# Substitutions in a minibinder against POP5

The target was the ribonuclease P/MRP protein subunit POP5 from Puccinia, or possibly one domain of it, and the binder was a minibinder of 91 residues.

Target sequence: MVRFKNRYLLIQLIYGPRENIAANAPANLRLNEKHLIDLIRSSIQLNFGSLGAGEAGADLNIKYYSPTTSNVILRCKRDQVSKVRASLLFITQINPQIPVIFNVIHVSGTIRKTQSFLIDWDRQQMLGSHHINPPSEQSLKTHFDQIAELEP

Starting design: DEAEEKFEELKEMMERVMNKGLAAFEETIELWAKKKDKEERPRILRIYIKDIIRLMMWMKRMLKEAAKEDDDDDDDDDDDDFEELEEELEQ

The two are predicted to dock like this:
């Protein structure tokens, strides 16, 4: 039996400073999930051609995205990880001229290890930062329940 | 003949990928050059340098695998490259 393995990339989106963004930039700087997957697939196709985009993009799946924490879990095939990471590196800005970095902070072969890492990561960020609008207890429960219930 | 065509396609792809990596690095330097925090810019550049090194090691591995039909004698120990390089960078 061929063990077809997936890899889960935990990605932190880092946006550049506001002063580098045009004054007319949309107030909504956060990507939605559709825009995010399209951006990644377009980078793969631009840099690796239509064959590469077919191989990597067909199995590419966002398993988790929180605009509030700017964290993403991206699933891809094991043999496509390097191509996908390269394509993330090549994305330097959101059009027009909004700097962004796709910082891969964790790679694992199982969704369970990725979930554990992300939960710990989010706890550290929530403990280490004071927020203007603190989340409710229900919002926190929903947040961590969603992470804990991700499918592979 | 077909082997020559596949090798040339691989070479062209790798040149394109390397040029894209260098271009992305230059853009990152320009886009983040106006960072106010002196500590944040070096952190961002370290993230990028680590990823570029990972890209270069991946390209080295692809070239080596493409050449295996011509030279398959001493390839058994080359697969530990990424982990060793990362350890050296963390020192």
């Amino acid at each position: 039996m061929v063990r077809f393995k997936n890899r889960y990339l935990l990605i932190q989106l880092i946006y550049g400073p506001r002063e580098n963004i045009a004054a007319n930039a949309p107030a909504n700087l956060r990507l939605n999930e559709k825009h995010l997957i399209d951006l990644i697939r377009s980078s793969i196709q631009l840099n690796f051609g239509s064959l590469g985009a077919g191989e990597a993009g067909a199995d590419l799946n966002i398993k988790y995205y929180s605009p509030t924490t700017s964290n993403v879990i991206l699933r891809c095939k094991r043999d496509q990880v390097s191509k996908v990471r390269a394509s993330l590196l090549f994305i330097t800005q959101i059009n027009p001229q909004i700097p962004v970095i796709f910082n891969v902070i964790h790679v694992s072969g199982t969704i369970r290890k990725t979930q554990s890492f992300l939960i710990d990561w989010d706890r550290q960020q929530m403990l280490g930062s004071h927020h203007i609008n603190p989340p409710s207890e229900q919002s926190l429960k929903t947040h961590f329940d969603q992470i804990a219930e991700l499918e592979p | 003949d077909e082997a020559e065509e596949k090798f040339e396609e691989l070479k062209e792809m790798m040149e394109r990928v390397m040029n894209k990596g260098l271009a992305a690095f230059e853009e990152t330097i320009e886009l983040w050059a106006k960072k106010k925090d002196k500590e944040e810019r070096p952190r961002i550049l370290r993230i990028y340098i680590k990823d570029i090194i990972r890209l270069m090691m991946w390209m080295k591995r692809m070239l080596k695998e493409a050449a295996k039909e011509d030279d398959d004698d001493d390839d058994d120990d080359d697969d530990d490259d990424f982990e060793e390089l990362e350890e050296e960078l963390e020192q």

The starting design met the target with two helices. Binder helix 1 ran from target N47 and F48, past F90 and T92, to a patch around P99 and I101 where binder W32 rested. Helix 2 crossed target strand residues I14, I101 and N103 and the helical surface bearing S82, R85 and L89.

All structures and binding changes described here were computed, and none was checked by experiment. In each round, a script made substitutions in the incumbent, the best design up to that point.

## Round 1: K35I, K36S and I47F

In the binder loop, K35 rested on target P17 and K36 grazed E19, while I47 in helix 2 lay against target N103. Replacing all three brought a large predicted loss, and the incumbent stayed. The variant had no reliable pose. A phenylalanine may have crowded the target strand, but the substitutions could not be judged separately.

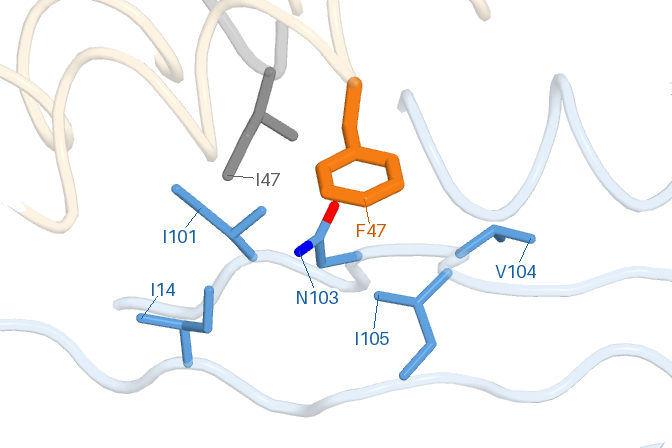
Binder I47F near target I101, N103 and I105, with the old side chain gray, the new one orange and target residues blue, as in all close-ups. Dashes in these pictures mark polar contacts in a single prediction; the discussion ignores those that don't recur across predictions.

## Round 2: I52V

Binder I52, in helix 2, only brushed target L89. Shortening it was predicted to be tolerated, without displacing the incumbent. Valine made the same glancing contact, so the missing methyl group probably contributed little.

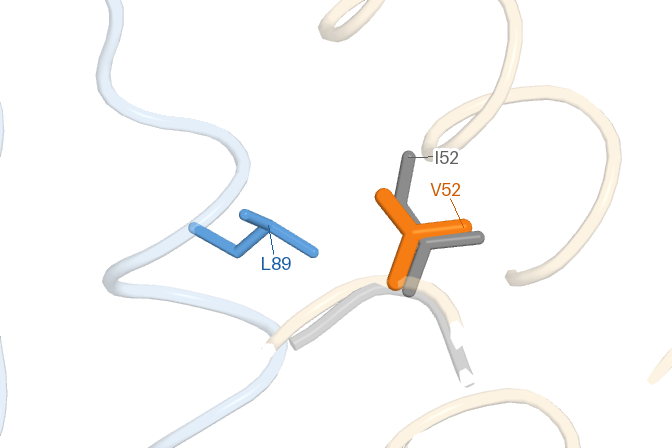
Binder I52V beside target L89.

## Round 3: K35L

The loop lysine lying on target P17 became leucine. Predicted affinity was essentially unchanged, and the substitution was not kept. Leucine also rested on P17, and binder W32 added a contact with target V100. The hydrocarbon part of lysine apparently served as well as a nonpolar side chain.

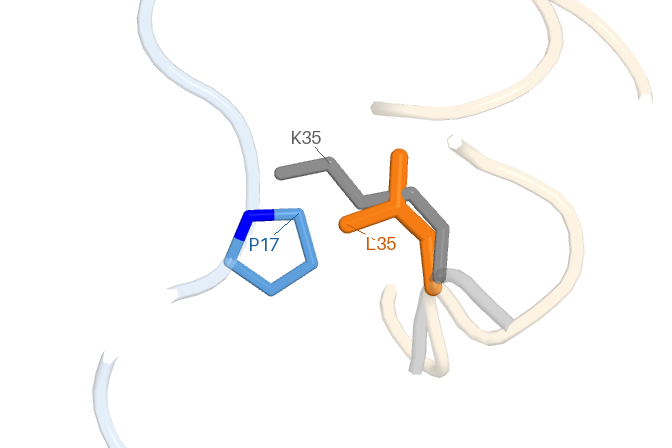
Binder K35L beside target P17.

## Round 4: E27Y, I47S and W58H

Binder E27 in helix 1 hydrogen-bonded to target T92. In helix 2, I47 touched target N103, and W58 covered target F48, S82 and K83. The variant scored far below the incumbent and was dropped. It could not be placed with confidence. Giving up a carboxylate and considerable nonpolar surface together may explain this, though no single substitution could be blamed.

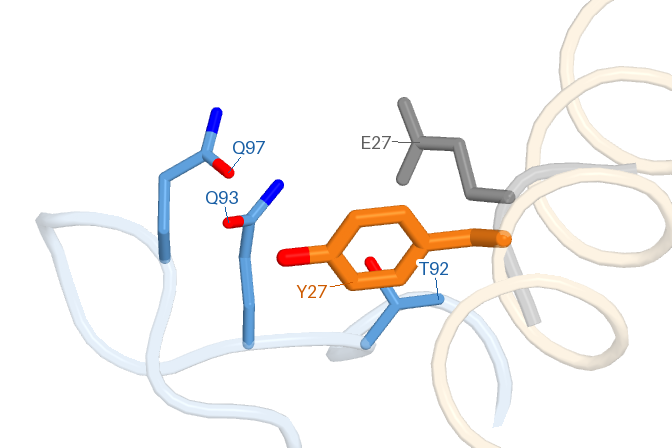
Binder E27Y near target T92, Q93 and Q97, with the variant laid onto the earlier design's pose.

## Round 5: K35F

Binder K35, still against target P17, was exchanged for an aromatic residue. The modelled interaction was about as strong as before, and the incumbent remained. Phenylalanine touched only the same proline. With lysine, leucine and phenylalanine faring alike, this position seemed undemanding.

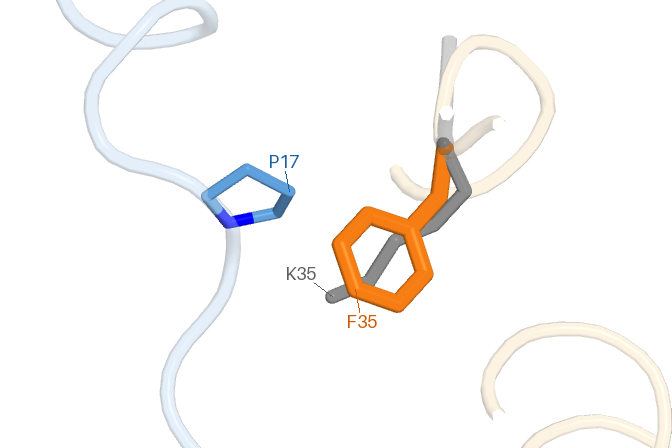
Binder K35F beside target P17.

## Round 6: Y48D

Binder Y48, in helix 2, lay against target L89 and I101 and hydrogen-bonded to the L89 backbone. Aspartate was predicted to be severely damaging and was rejected. No dependable pose emerged. The likely cause was the replacement of a large ring by a short, charged group, which is costly to strip of water between hydrophobic residues.

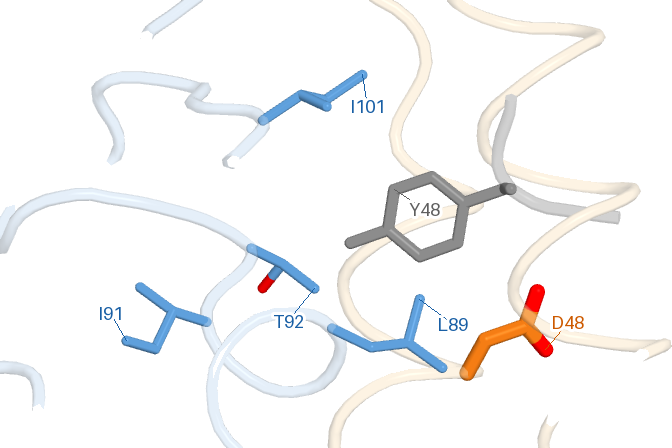
Binder Y48D near target L89, T92 and I101, with the variant laid onto the earlier design's pose.

## Round 7: Y48F

This substitution removed the hydroxyl that bonded to the backbone of target L89, leaving the ring that touched L89 and I101. Predicted affinity was higher, and the variant became the incumbent. The ring kept both contacts, while binder K20 gained a hydrogen bond to target N47 and W32 reached target V100. Taken with Y48D, this suggested a site suited to nonpolar bulk, where the hydrogen bond did not repay the cost of burying a hydroxyl.

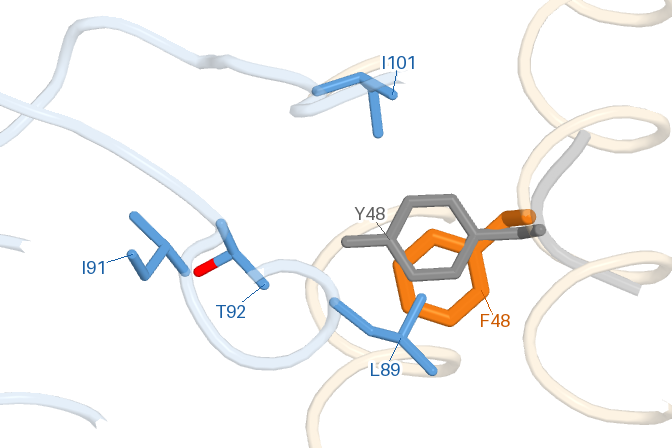
Binder Y48F near target L89, T92 and I101.

## Round 8: W32A and W58F

Binder W32 spread across target I14 through P17 and P99 through I101, while W58 lay on target F48, S82 and K83. Shrinking both gave a large predicted loss, so Y48F alone was retained. A32 made no lasting contact, whereas F58 kept the old partners and added target A86. The pose moved, breaking the hydrogen bonds from binder K20 and E27 to target N47 and T92. The vacated W32 patch was the likelier cause, although it was not tested alone.

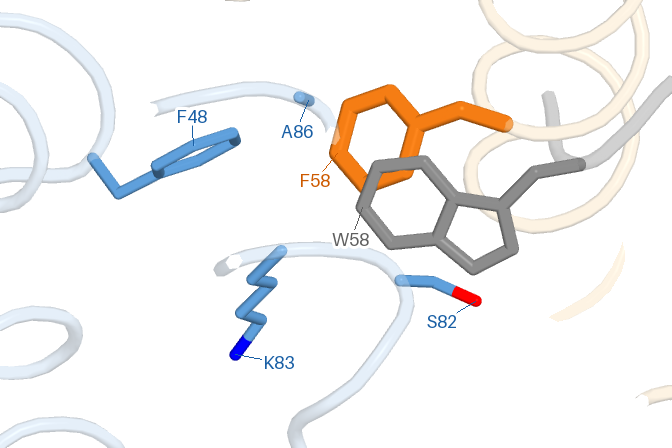
Binder W58F near target F48, S82, K83 and A86.

## Round 9: R54W and D70E

Binder R54, in helix 2, pressed against target R85, bringing two positive charges together. D70, in a binder loop, had no stable partner. The pair produced a predicted gain and joined Y48F in the incumbent.

W54 lay across target S82, R85 and A86, while E70 remained unengaged. Replacing charge repulsion with a ring that can stack against arginine was the plausible explanation, though not an isolated one. The pose also shifted: the backbone of binder L31 bonded to target N20, binder F48 left target L89, and binder K50 came near the like charge of R85.

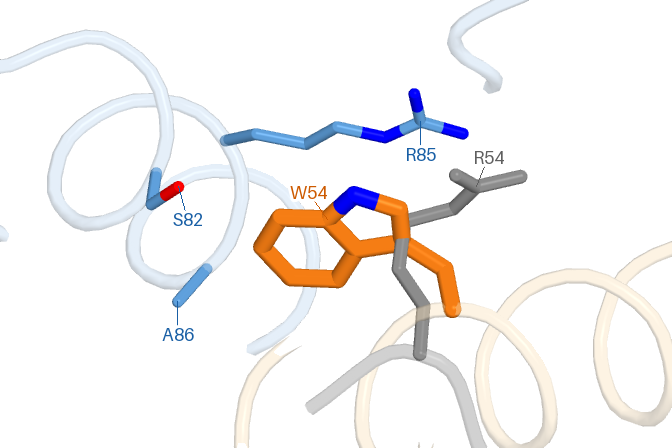
Binder R54W near target S82, R85 and A86.

## Round 10: G21V

Binder G21, in helix 1, made only faint contact with target L89 and F90. With valine the modelled interaction got weaker, and glycine was kept. Valine did fit against both residues, but binder L31 lost target Q93 and L55 lost target L89. The branched side chain may have wedged apart surfaces that already lay close.

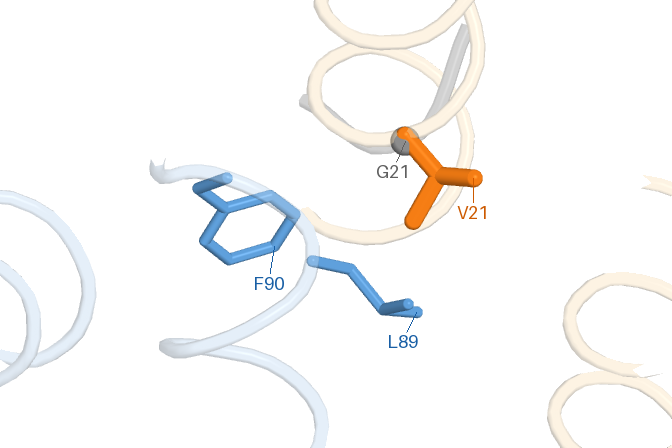
Binder G21V beside target L89 and F90.

## Round 11: L22S, E40R and R43F

Binder L22, in helix 1, had no consistent target contact. In helix 2, E40 grazed target I14, and R43 leaned on I14 while hydrogen-bonding to target Q12. The variant scored above the incumbent, and all three substitutions were carried forward.

R40 lay on target P17 and formed a salt bridge with E19. F43 stayed on I14 without the hydrogen bond, and S22 remained out of contact. As the pose adjusted, binder M13 met target F48, S82 and K83, V17 left target F48, and K50 drew away from target R85. Complementary charge and a nonpolar partner for I14 probably helped, but the credit could not be divided.

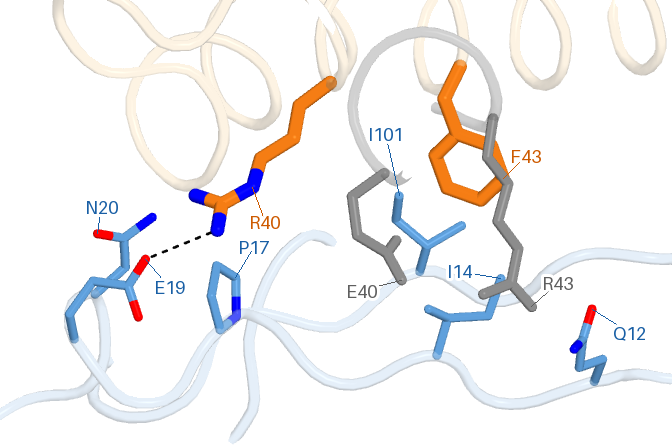
Binder R43F and E40R near target Q12, I14, P17 and E19.

## Round 12: E27L and K50R

Binder E27 hydrogen-bonded to target T92 and Q93, and K50 in helix 2 bonded to target N103 and the V104 backbone. Predicted affinity was lower with the pair, which was discarded. L27 touched T92 but could form neither hydrogen bond. R50 preserved the lysine's bonds but approached the positive target R85. Either effect could have contributed, as could a shift in pose that cost binder R16 its bond to the target N47 backbone.

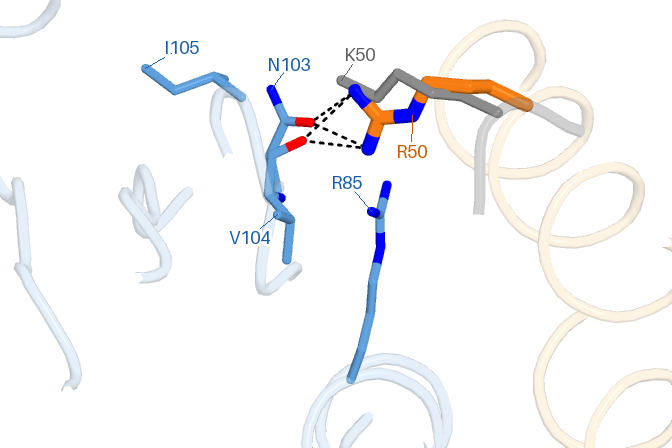
Binder K50R near target R85, N103 and V104.

## Round 13: R16H, W32A and W54F

Binder R16 bonded to the target N47 backbone and touched target F48. W32 covered its patch and bonded through its backbone to target N20, while W54 now lay on target V81, R85 and V107. Together the substitutions were predicted to be highly damaging, and the incumbent stood.

In an altered pose, H16 still bonded to N47 and F54 rested on target S82, R85 and A86. Only A32 lost touch altogether, again pointing toward W32, though binder R40 also lost its salt bridge to target E19.

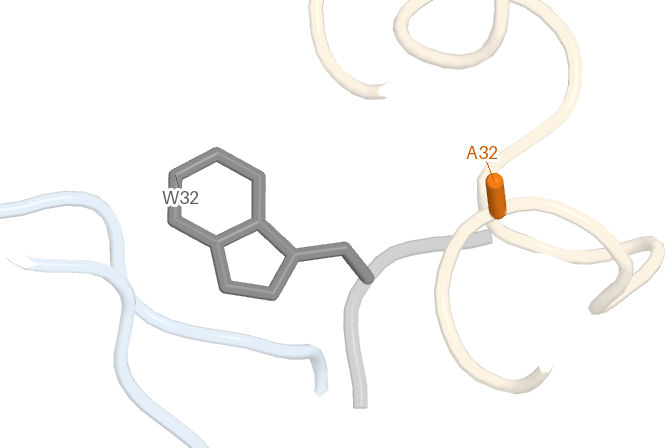
Binder W32A, with the old binder laid onto the new pose and no target residue close enough to be drawn.

## Round 14: E65I, D74Q and D75A

Binder E65, in helix 2, formed a salt bridge with target R78. Loop residues D74 and D75 skimmed target K5 and R7, with D75 also near R3. There was no clear predicted gain or loss, and none of the substitutions was adopted.

I65 merely grazed R78, Q74 had no partner, and the A75 backbone bonded to R7. Binder D72 and D73 formed salt bridges with target R78 and R3, while D79 lost R7. Neighboring aspartates in this acidic stretch apparently stood in for one another.

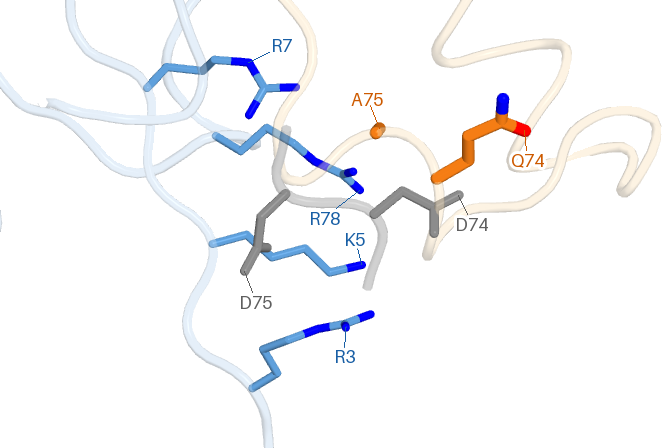
Binder D74Q and D75A near target R3, K5, R7 and R78.

## Round 15: W32A and D79Q

Binder W32 lay on the patch around target P17 and I101. D79, in helix 3, formed a salt bridge with target R7, touched V107 and S108, and bonded to the G109 backbone. The modelled interaction became much weaker, and the variant was set aside. Neither new residue held a contact, and the pose shifted. The recurring loss with W32A implicated the tryptophan, leaving the share of D79Q uncertain.

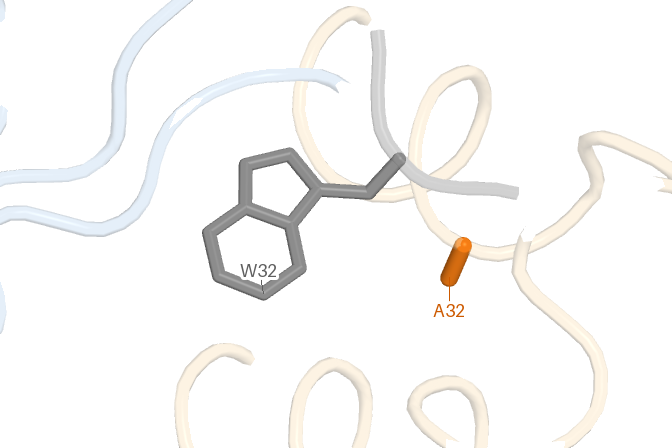
Binder W32A, shown with the old binder laid onto the new pose, where no target residue is near enough to draw.

## The final design

The best design came from round 11 and carried L22S, E40R, R43F, Y48F, R54W and D70E. Its predicted binding was far better than that of the start, and its interface was modelled with confidence.

Final sequence: DEAEEKFEELKEMMERVMNKGSAAFEETIELWAKKKDKERRPFILRIFIKDIIWLMMWMKRMLKEAAKEEDDDDDDDDDDDFEELEEELEQ

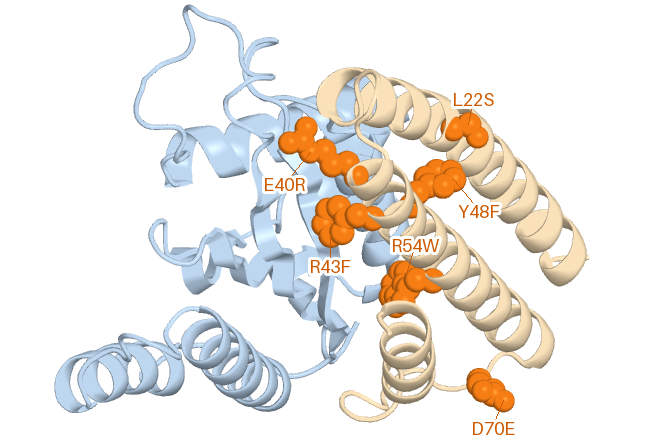
The final complex, with the target pale blue, the binder pale orange and side chains that differ from the start as orange spheres.

## What the predictions favored against POP5

The predictions favored aromatic residues on the target's nonpolar surfaces. Binder position 48, against target L89, did best with phenylalanine, the clearest preference shown by single substitutions. Position 32 appeared to need a large side chain such as tryptophan to span target I14 through P17 and P99 through I101. W54 against target R85 and F43 against target I14 were also favored, though each arrived with other substitutions.

Around these, the favored design matched polar partners: binder R16 and K20 with target N47, E27 with T92 and Q93, R40 with E19, K50 with N103, and D51 with R85. Its acidic tail faced target R7 and K113, while positions 35 and 52 tolerated the nonpolar replacements tried alone.

The predictions argued against aspartate at binder position 48 and valine in place of G21. Less directly, they discouraged shrinking W32, giving up the hydrogen bonds of E27, and placing positive charge beside target R85.